# Designing a minibinder against a DUF83 domain-containing protein

The target was a DUF83 domain-containing protein from Gammaproteobacteria.

Target sequence: MLLLQVSELLAEAEALNVHGLMFQHIALCETRAWLHYYRIDCAHLNRHIQAGILLHETAYEGEASQPFWGFGIHPDCLDNDKREVSEVKKSKSHESASIAQLRFYLAVLVHTTQQEWSGVLRYPKSRRIKRIVFDVDAQTAFIQDFERIKQVIACFSPPAKIEQPLCQNCSYRIVCWQKSTEDWDY

Starting binder sequence: SLLDKVDEVIKKMTPEQREPAKPIIQAIAALVSLSDEEDEDDPLGLTKEERIARLLGVIKLLQQQ

Computed backbone of the complex, before any changes:
């Protein structure tokens, strides 16, 4: 029953143009997820200003501009023989966001192949790995993450910003916290 | 109307509020200047009016404290 629900939600995710980065962003910050979905970033806005709206056609940081692997997945490694999908991370920072993204990859791979798959987070510096299975708990988390994404993107305004330690290095820091237009040139 | 809403939001802004919002205001102005015939396909399927509404929402975000 959950796998059928997952499959139905994947069709909806594709219709809404929701892919793996959205699952990563929603785990980090709802405001970030909203800004990403509606393409509110410094480089995108700079292109709009410099070229007017003429260069609007291409998703600037959308998963559609990445190598396509059905439903927009872009794993670091895919091993068909072992049925493993891997992401390589330099640090343990934001591990829950990486796990949320891997759940989306697992949902897609299980849906498209009708076979079991596992996810692997690899931390080369510490030589750690973390295995993720697509069990009932992972399926439930994927469903909850997608429902939360839908609630966020249905809003006309971004969720209220909240200052957090992750904001210091957030790609959307300039949108949320900027004080000068010179910062928009990045 | 959407143009009335844009006017209302921008008129309420102080110069200090407008400076950090300048790229957003310029993006709104570019969209407003598009004719209905020039309104292009959006990857998300949004009309220009819907895109302007989102940008007004970003101005609201910038004004939070």

Every structure and outcome described here was predicted by computation, and none was measured in an experiment.

## Mutant 1: P20A, G57T, L61R

In simulations of the complex, the binder carrying P20A, G57T and L61R was predicted to bind much more favorably than the starting design, and it became the reference.

The binder shifted on the target. In its second helix, P20 had lain against target Q178 and K179, whereas A20 rested on target I174. In its third helix, G57 had only grazed the target, but T57 supplied a side chain to pack against target F156 and S157. L61 had packed against target T31, L35, P158 and K161. R61 kept the P158 contact and hydrogen-bonded to the backbone of target P158 and P159.

Arginine plausibly suited this proline-rich loop because it can donate hydrogen bonds to exposed carbonyls, although the gain could not be assigned to any one mutation.

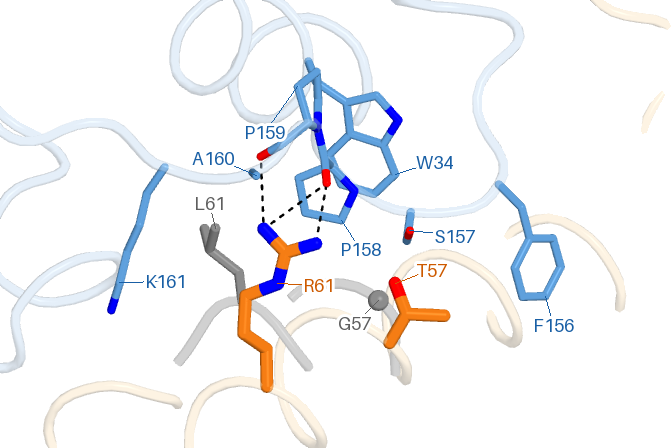
L61R and G57T near target F156, S157, P158 and P159, with old side chains in gray, new ones in orange and target residues in blue. Dashes in these pictures mark polar contacts in a single prediction; the text goes by what most predictions agree on, which may be fewer bonds.

## Mutant 2: A20K, P43V, R54M

With A20K, P43V and R54M, the modelled complex seemed far more loosely bound than the reference. No reliable binding arrangement emerged, so only the old contacts could be interpreted.

Binder R54, in the third helix, had packed against target W34, Y38 and F156, hydrogen-bonding to Y38 and to the backbone of A154 and C155. Methionine could preserve some packing but could not donate those bonds. K20 also put a long, charged side chain beside target I174, while V43 removed a proline that may have shaped the binder's loop.

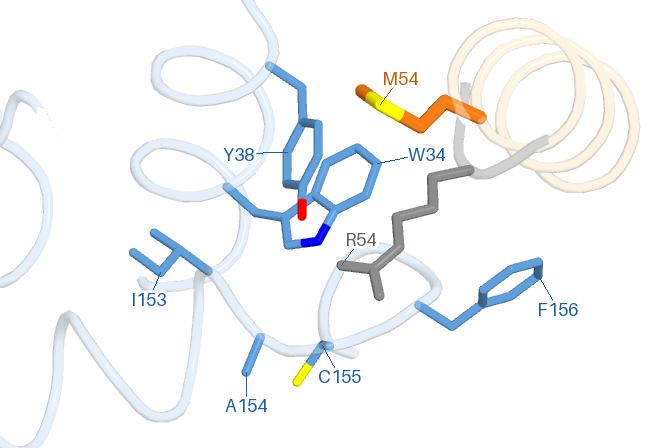
R54M beside target W34, Y38 and F156.

## Mutant 3: A27D, L44F, T57W

Put simply, A27D, L44F and T57W were predicted to make the binder stick much less tightly than the reference, with no dependable placement on the target.

Binder L44, in the loop, had packed against target Y37 and I153, and T57 against target F156 and S157. Both replacements were larger and aromatic, and tryptophan especially may have been hard to accommodate. D27 added a charge where the second helix skirted target Y38, R39 and I40.

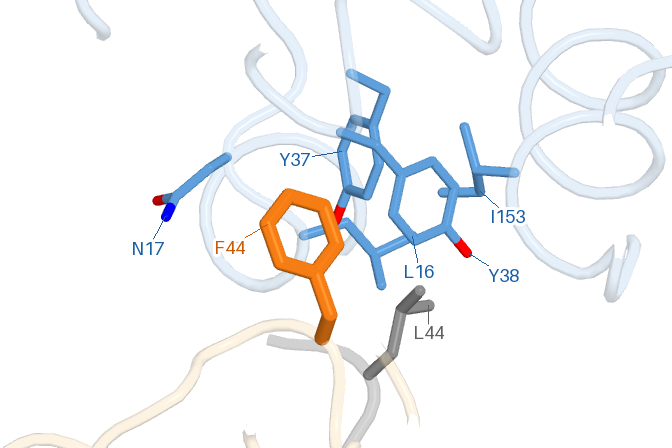
L44F beside target L16, Y37 and I153.

## Mutant 4: A27E, P43H, L55R

If A27E, P43H and L55R were made, predicted binding would probably be severely compromised relative to the reference. The model did not settle on a convincing complex.

Binder L55, in the third helix, had rested on target I40, a hydrophobic pairing that arginine would be expected to serve poorly. H43 replaced the proline lying against target L16 and N17. E27 might have seemed a natural partner for nearby target R39, but the combination showed no benefit.

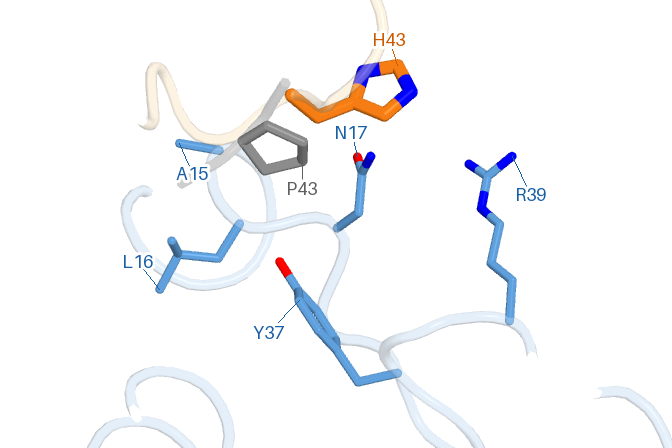
P43H beside target L16, N17 and Y37.

## Mutant 5: P43L, R51F, T57D

In simulations, the P43L, R51F and T57D mutant was computed to bind far less favorably than the reference and found no well-defined position.

Binder R51, in the third helix, had packed against target Y38, and phenylalanine could in principle have done likewise. However, D57 placed a carboxylate where threonine had met the ring of target F156, and burying charge without a partner is costly. The loop also lost P43 again, so the cause remained ambiguous.

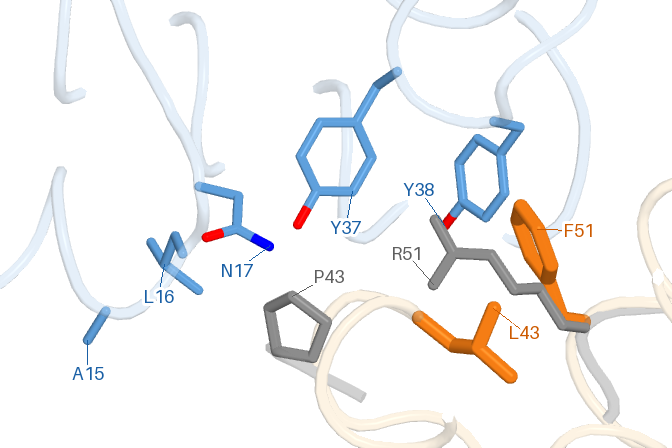
P43L and R51F near target L16, N17 and Y38.

## Mutant 6: A27Q, L46Q, A53P

With A27Q, L46Q and A53P, the predicted complex seemed much more loosely bound than the reference.

The binder docked in a shifted position. A27 and L46 had made only glancing contacts, whereas Q27 hydrogen-bonded to the backbone of target R39 and D41, and Q46 to target R39. Binder D42 also formed a salt bridge with that arginine. P53 touched target F156, as alanine had.

Against these gains, binder I24 left target V175, and binder P43 left target L16 and N17. Proline, which lacks a backbone NH, may also have strained the third helix. Extra polar contacts evidently did not guarantee a better prediction.

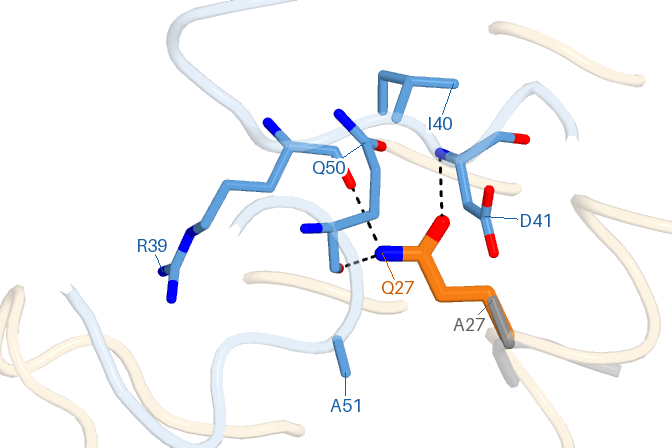
A27Q beside target R39, I40 and D41.

## Mutant 7: A20W, P43I, R54W

Put simply, A20W, P43I and R54W were expected to loosen the binder's hold greatly compared with the reference. No trustworthy docking was obtained.

W20 demanded much more room beside target I174 than alanine had, and I43 again displaced the loop proline. W54 offered a ring to target W34, Y38 and F156, but probably could not reproduce arginine's flexible reach and hydrogen bonding. An aromatic patch does not necessarily call for an aromatic partner.

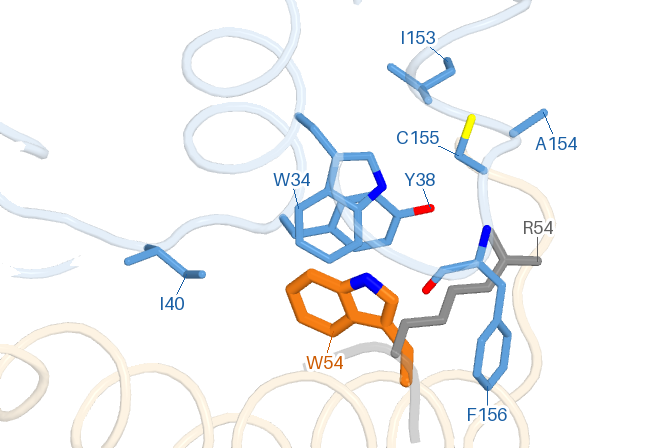
R54W beside target W34, Y38 and F156.

## Mutant 8: Q17K, I24L, Q65F

If Q17K, I24L and Q65F were introduced into the reference, binding would be expected to suffer badly. The model could not place this mutant with confidence.

Q65, the binder's last residue, had hydrogen-bonded to target K161 and the backbone of target C176, which a phenylalanine side chain cannot do. In the second helix, L24 changed the branching of a side chain fitted against target I40 and V175. Binder Q17 had scarcely reached target Q178, so its contacts explained little.

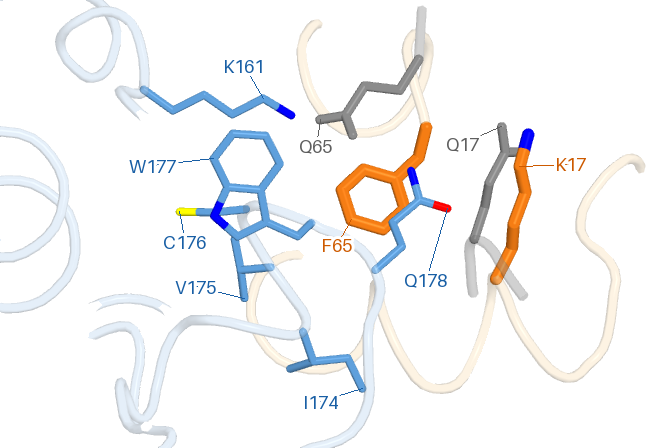
Q65F and Q17K near target K161, C176 and Q178.

## Mutant 9: I24V, S33E, D42S

In simulations, the I24V, S33E and D42S mutant was predicted to bind more favorably than the reference. It took over that role, with the mutations of mutant 1 still in place.

The smaller V24 kept the contact with target I40 but not V175, which binder P23 now touched. Neither S33 nor E33, in the second helix, engaged the target steadily. In the loop, D42 had lacked a lasting contact and S42 merely brushed target R39. Binder D41 gained packing and a backbone hydrogen bond with target N17, while binder P43 left target L16 and N17, and binder R54 lost its hydrogen bond to target Y38.

These exchanges did not clearly explain the gain, which may have come from a better seating of the helix and loop.

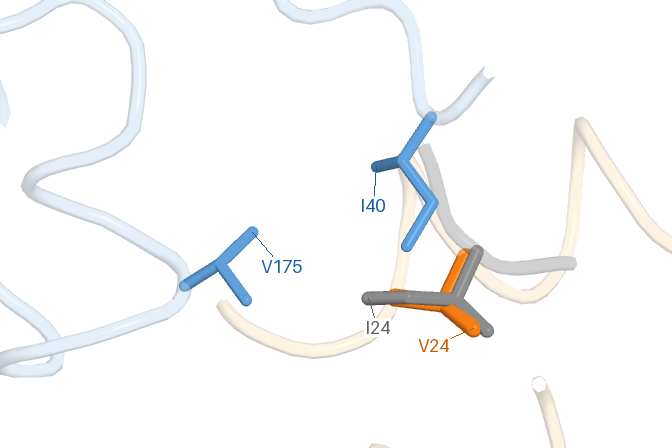
I24V beside target I40 and V175.

## Mutant 10: A20K, V58T, Q63R

With A20K, V58T and Q63R, the computed complex seemed far looser than the new reference, and its geometry was uncertain.

Binder V58, in the third helix, had packed against target W34, L35 and P158. Threonine has nearly the same shape but would bring a hydroxyl into these nonpolar surroundings. K20 may have crowded target I174 and Q178, while binder Q63 had no consistent contact to lose.

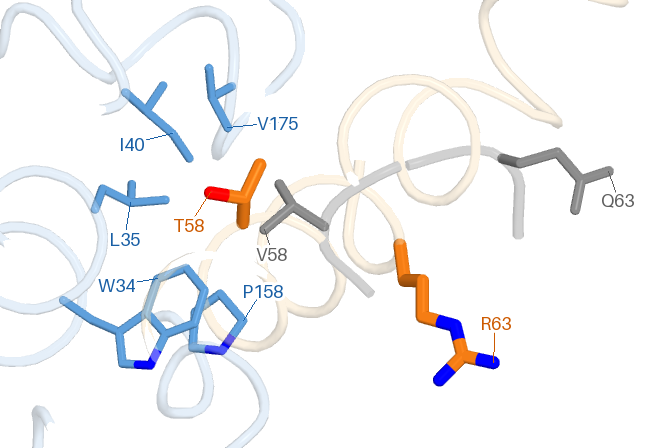
V58T and Q63R, shown with target W34, L35 and P158.

## Mutant 11: L46E, L55W, Q65T

Put simply, L46E, L55W and Q65T were predicted to make the binder stick far less tightly than the reference, leaving its position unresolved.

W55 remained hydrophobic but may have been too bulky for leucine's place against target I40. T65 was polar but perhaps too short to maintain glutamine's hydrogen bonds to target K161 and Q178. E46 added charge to the loop where leucine had skimmed target Y38.

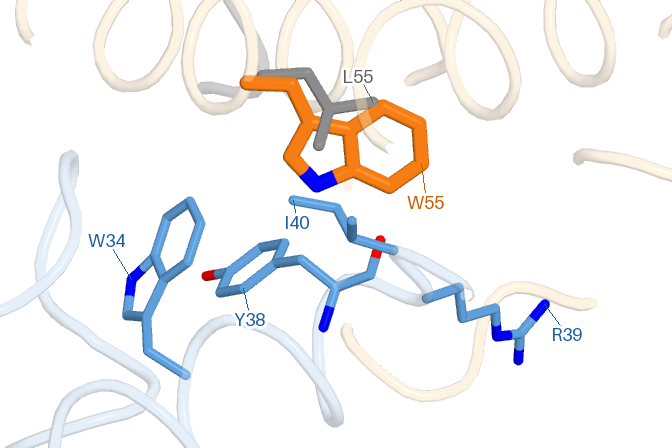
L55W beside target W34, Y38 and I40.

## Mutant 12: A20K, V24I, T57I

If A20K, V24I and T57I were made, modelled binding would probably fall well below that of the reference. No credible complex was predicted.

Isoleucine at binder position 24 had already been accommodated against target I40 in mutant 1, making it the least likely cause. Suspicion fell instead on K20, common to mutants 2 and 10, and on I57, which replaced threonine's hydroxyl with extra bulk beside target F156 and S157.

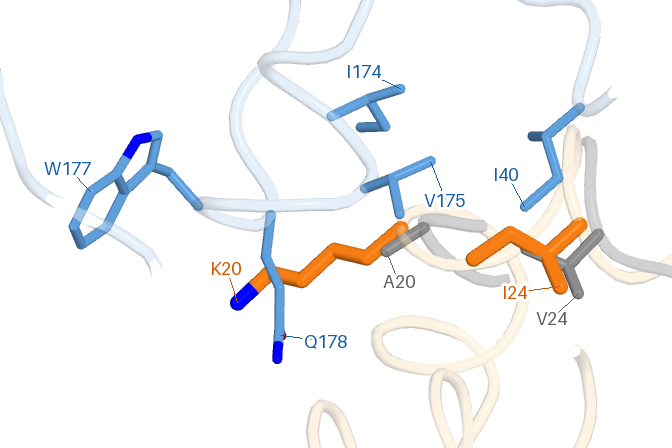
A20K and V24I near target I40, I174 and Q178.

## Mutant 13: R51E, R54K, T57E

In simulations, the R51E, R54K and T57E mutant was predicted to bind much less favorably than the reference and adopted no clear binding mode.

Binder R51 had sat close to the like-charged target R39, so glutamate might have relieved a repulsion. Any such benefit was hidden. K54 kept the positive charge but lacked the flat guanidinium group that suits aromatic neighbors such as target W34, Y38 and F156, and E57 brought a carboxylate to the same patch.

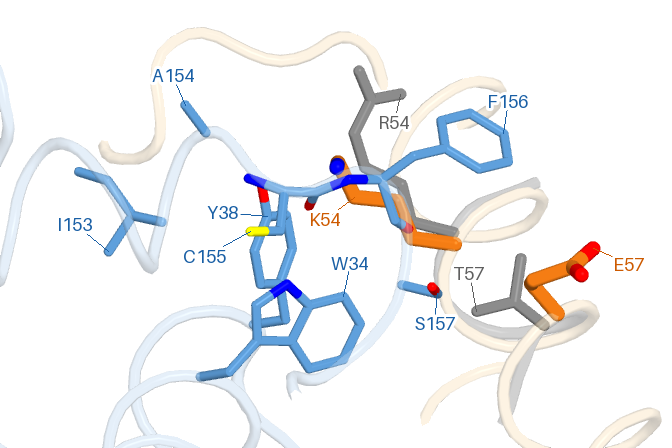
R54K and T57E near target W34, Y38, F156 and S157.

## Mutant 14: Q17E, D41V, L44F

With Q17E, D41V and L44F, the modelled complex seemed much more loosely bound than the reference.

The binder still docked, but its loop was anchored differently. Binder D41 had made backbone hydrogen bonds with target N17 and R39, whereas V41 held no steady contact. F44 packed against target L16, I153 and A154 but gave up leucine's packing and backbone hydrogen bond with target Y37. Binder P43 also left target Y38. E17, like the glutamine before it, hardly met target Q178.

The loop's fit therefore appeared to matter more than added hydrophobic surface.

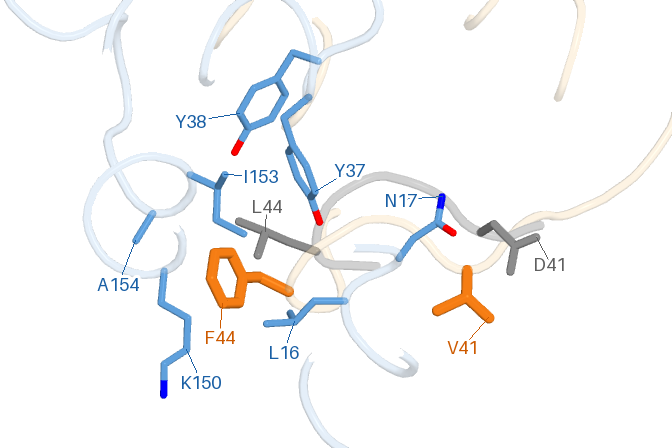
L44F and D41V near target L16, N17, Y37 and I153.

## Mutant 15: D41E, R54D, R61V

Put simply, D41E, R54D and R61V were expected to weaken binding sharply relative to the reference, and the model gave no reliable arrangement.

D54 put a short, negative side chain against target W34, Y38 and F156. V61 could not provide arginine's hydrogen bonds to the backbone of target P158 and P159. E41 lengthened the loop residue beside target N17, a milder change whose effect could not be separated from the others.

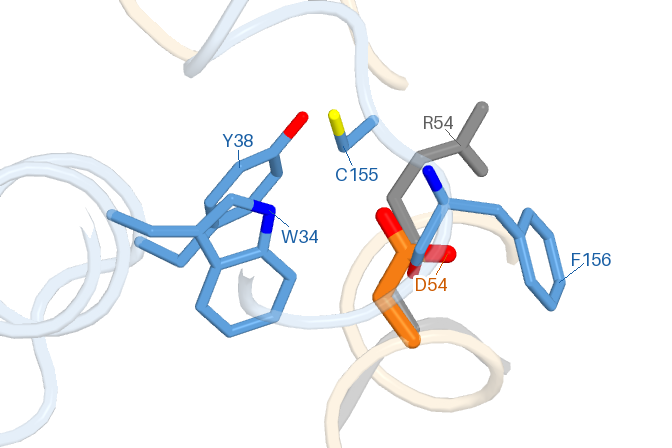
R54D beside target W34, Y38 and F156.

## What the predictions favor

The best design was mutant 9, which carried P20A, I24V, S33E, D42S, G57T and L61R. It was predicted to bind far better than the starting design, through a confidently modelled interface.

Final binder sequence: SLLDKVDEVIKKMTPEQREAAKPVIQAIAALVELSDEEDEDSPLGLTKEERIARLLTVIKRLQQQ

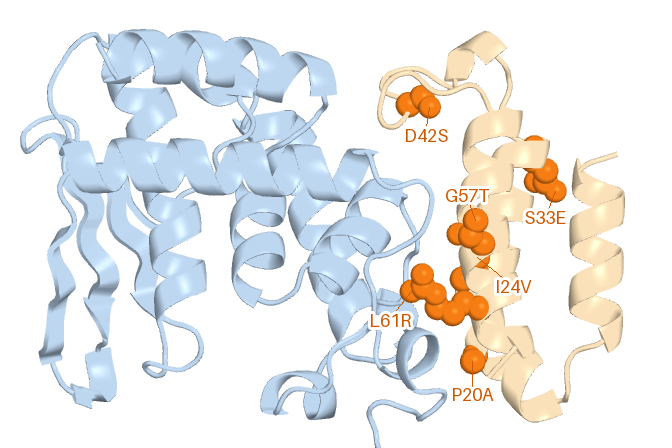
The final complex, with the target in pale blue, the binder in pale orange and the side chains that differ from the start as orange spheres.

Because mutations always came in groups, the preferences at individual positions remained inferences. In the binder's third helix, the predictions favored arginine at 54 against target W34, Y38 and F156, and small, uncharged threonine at 57. They also favored compact hydrophobic residues at 55 and 58 against target I40, W34 and L35. Further along, R61 and Q65 supplied long, polar side chains to hydrogen-bond with the target's P158–K161 loop.

In the second helix, the favored residues were alanine at 20 against target I174 and valine at 24 against target I40. The loop fared best with binder D41, P43 and L44 lying along target N17, Y37 and Y38.

The predictions argued against large residues at binder position 20, charge or extra bulk at 55 and 57, proline within the third helix, and replacement of P43 or R54.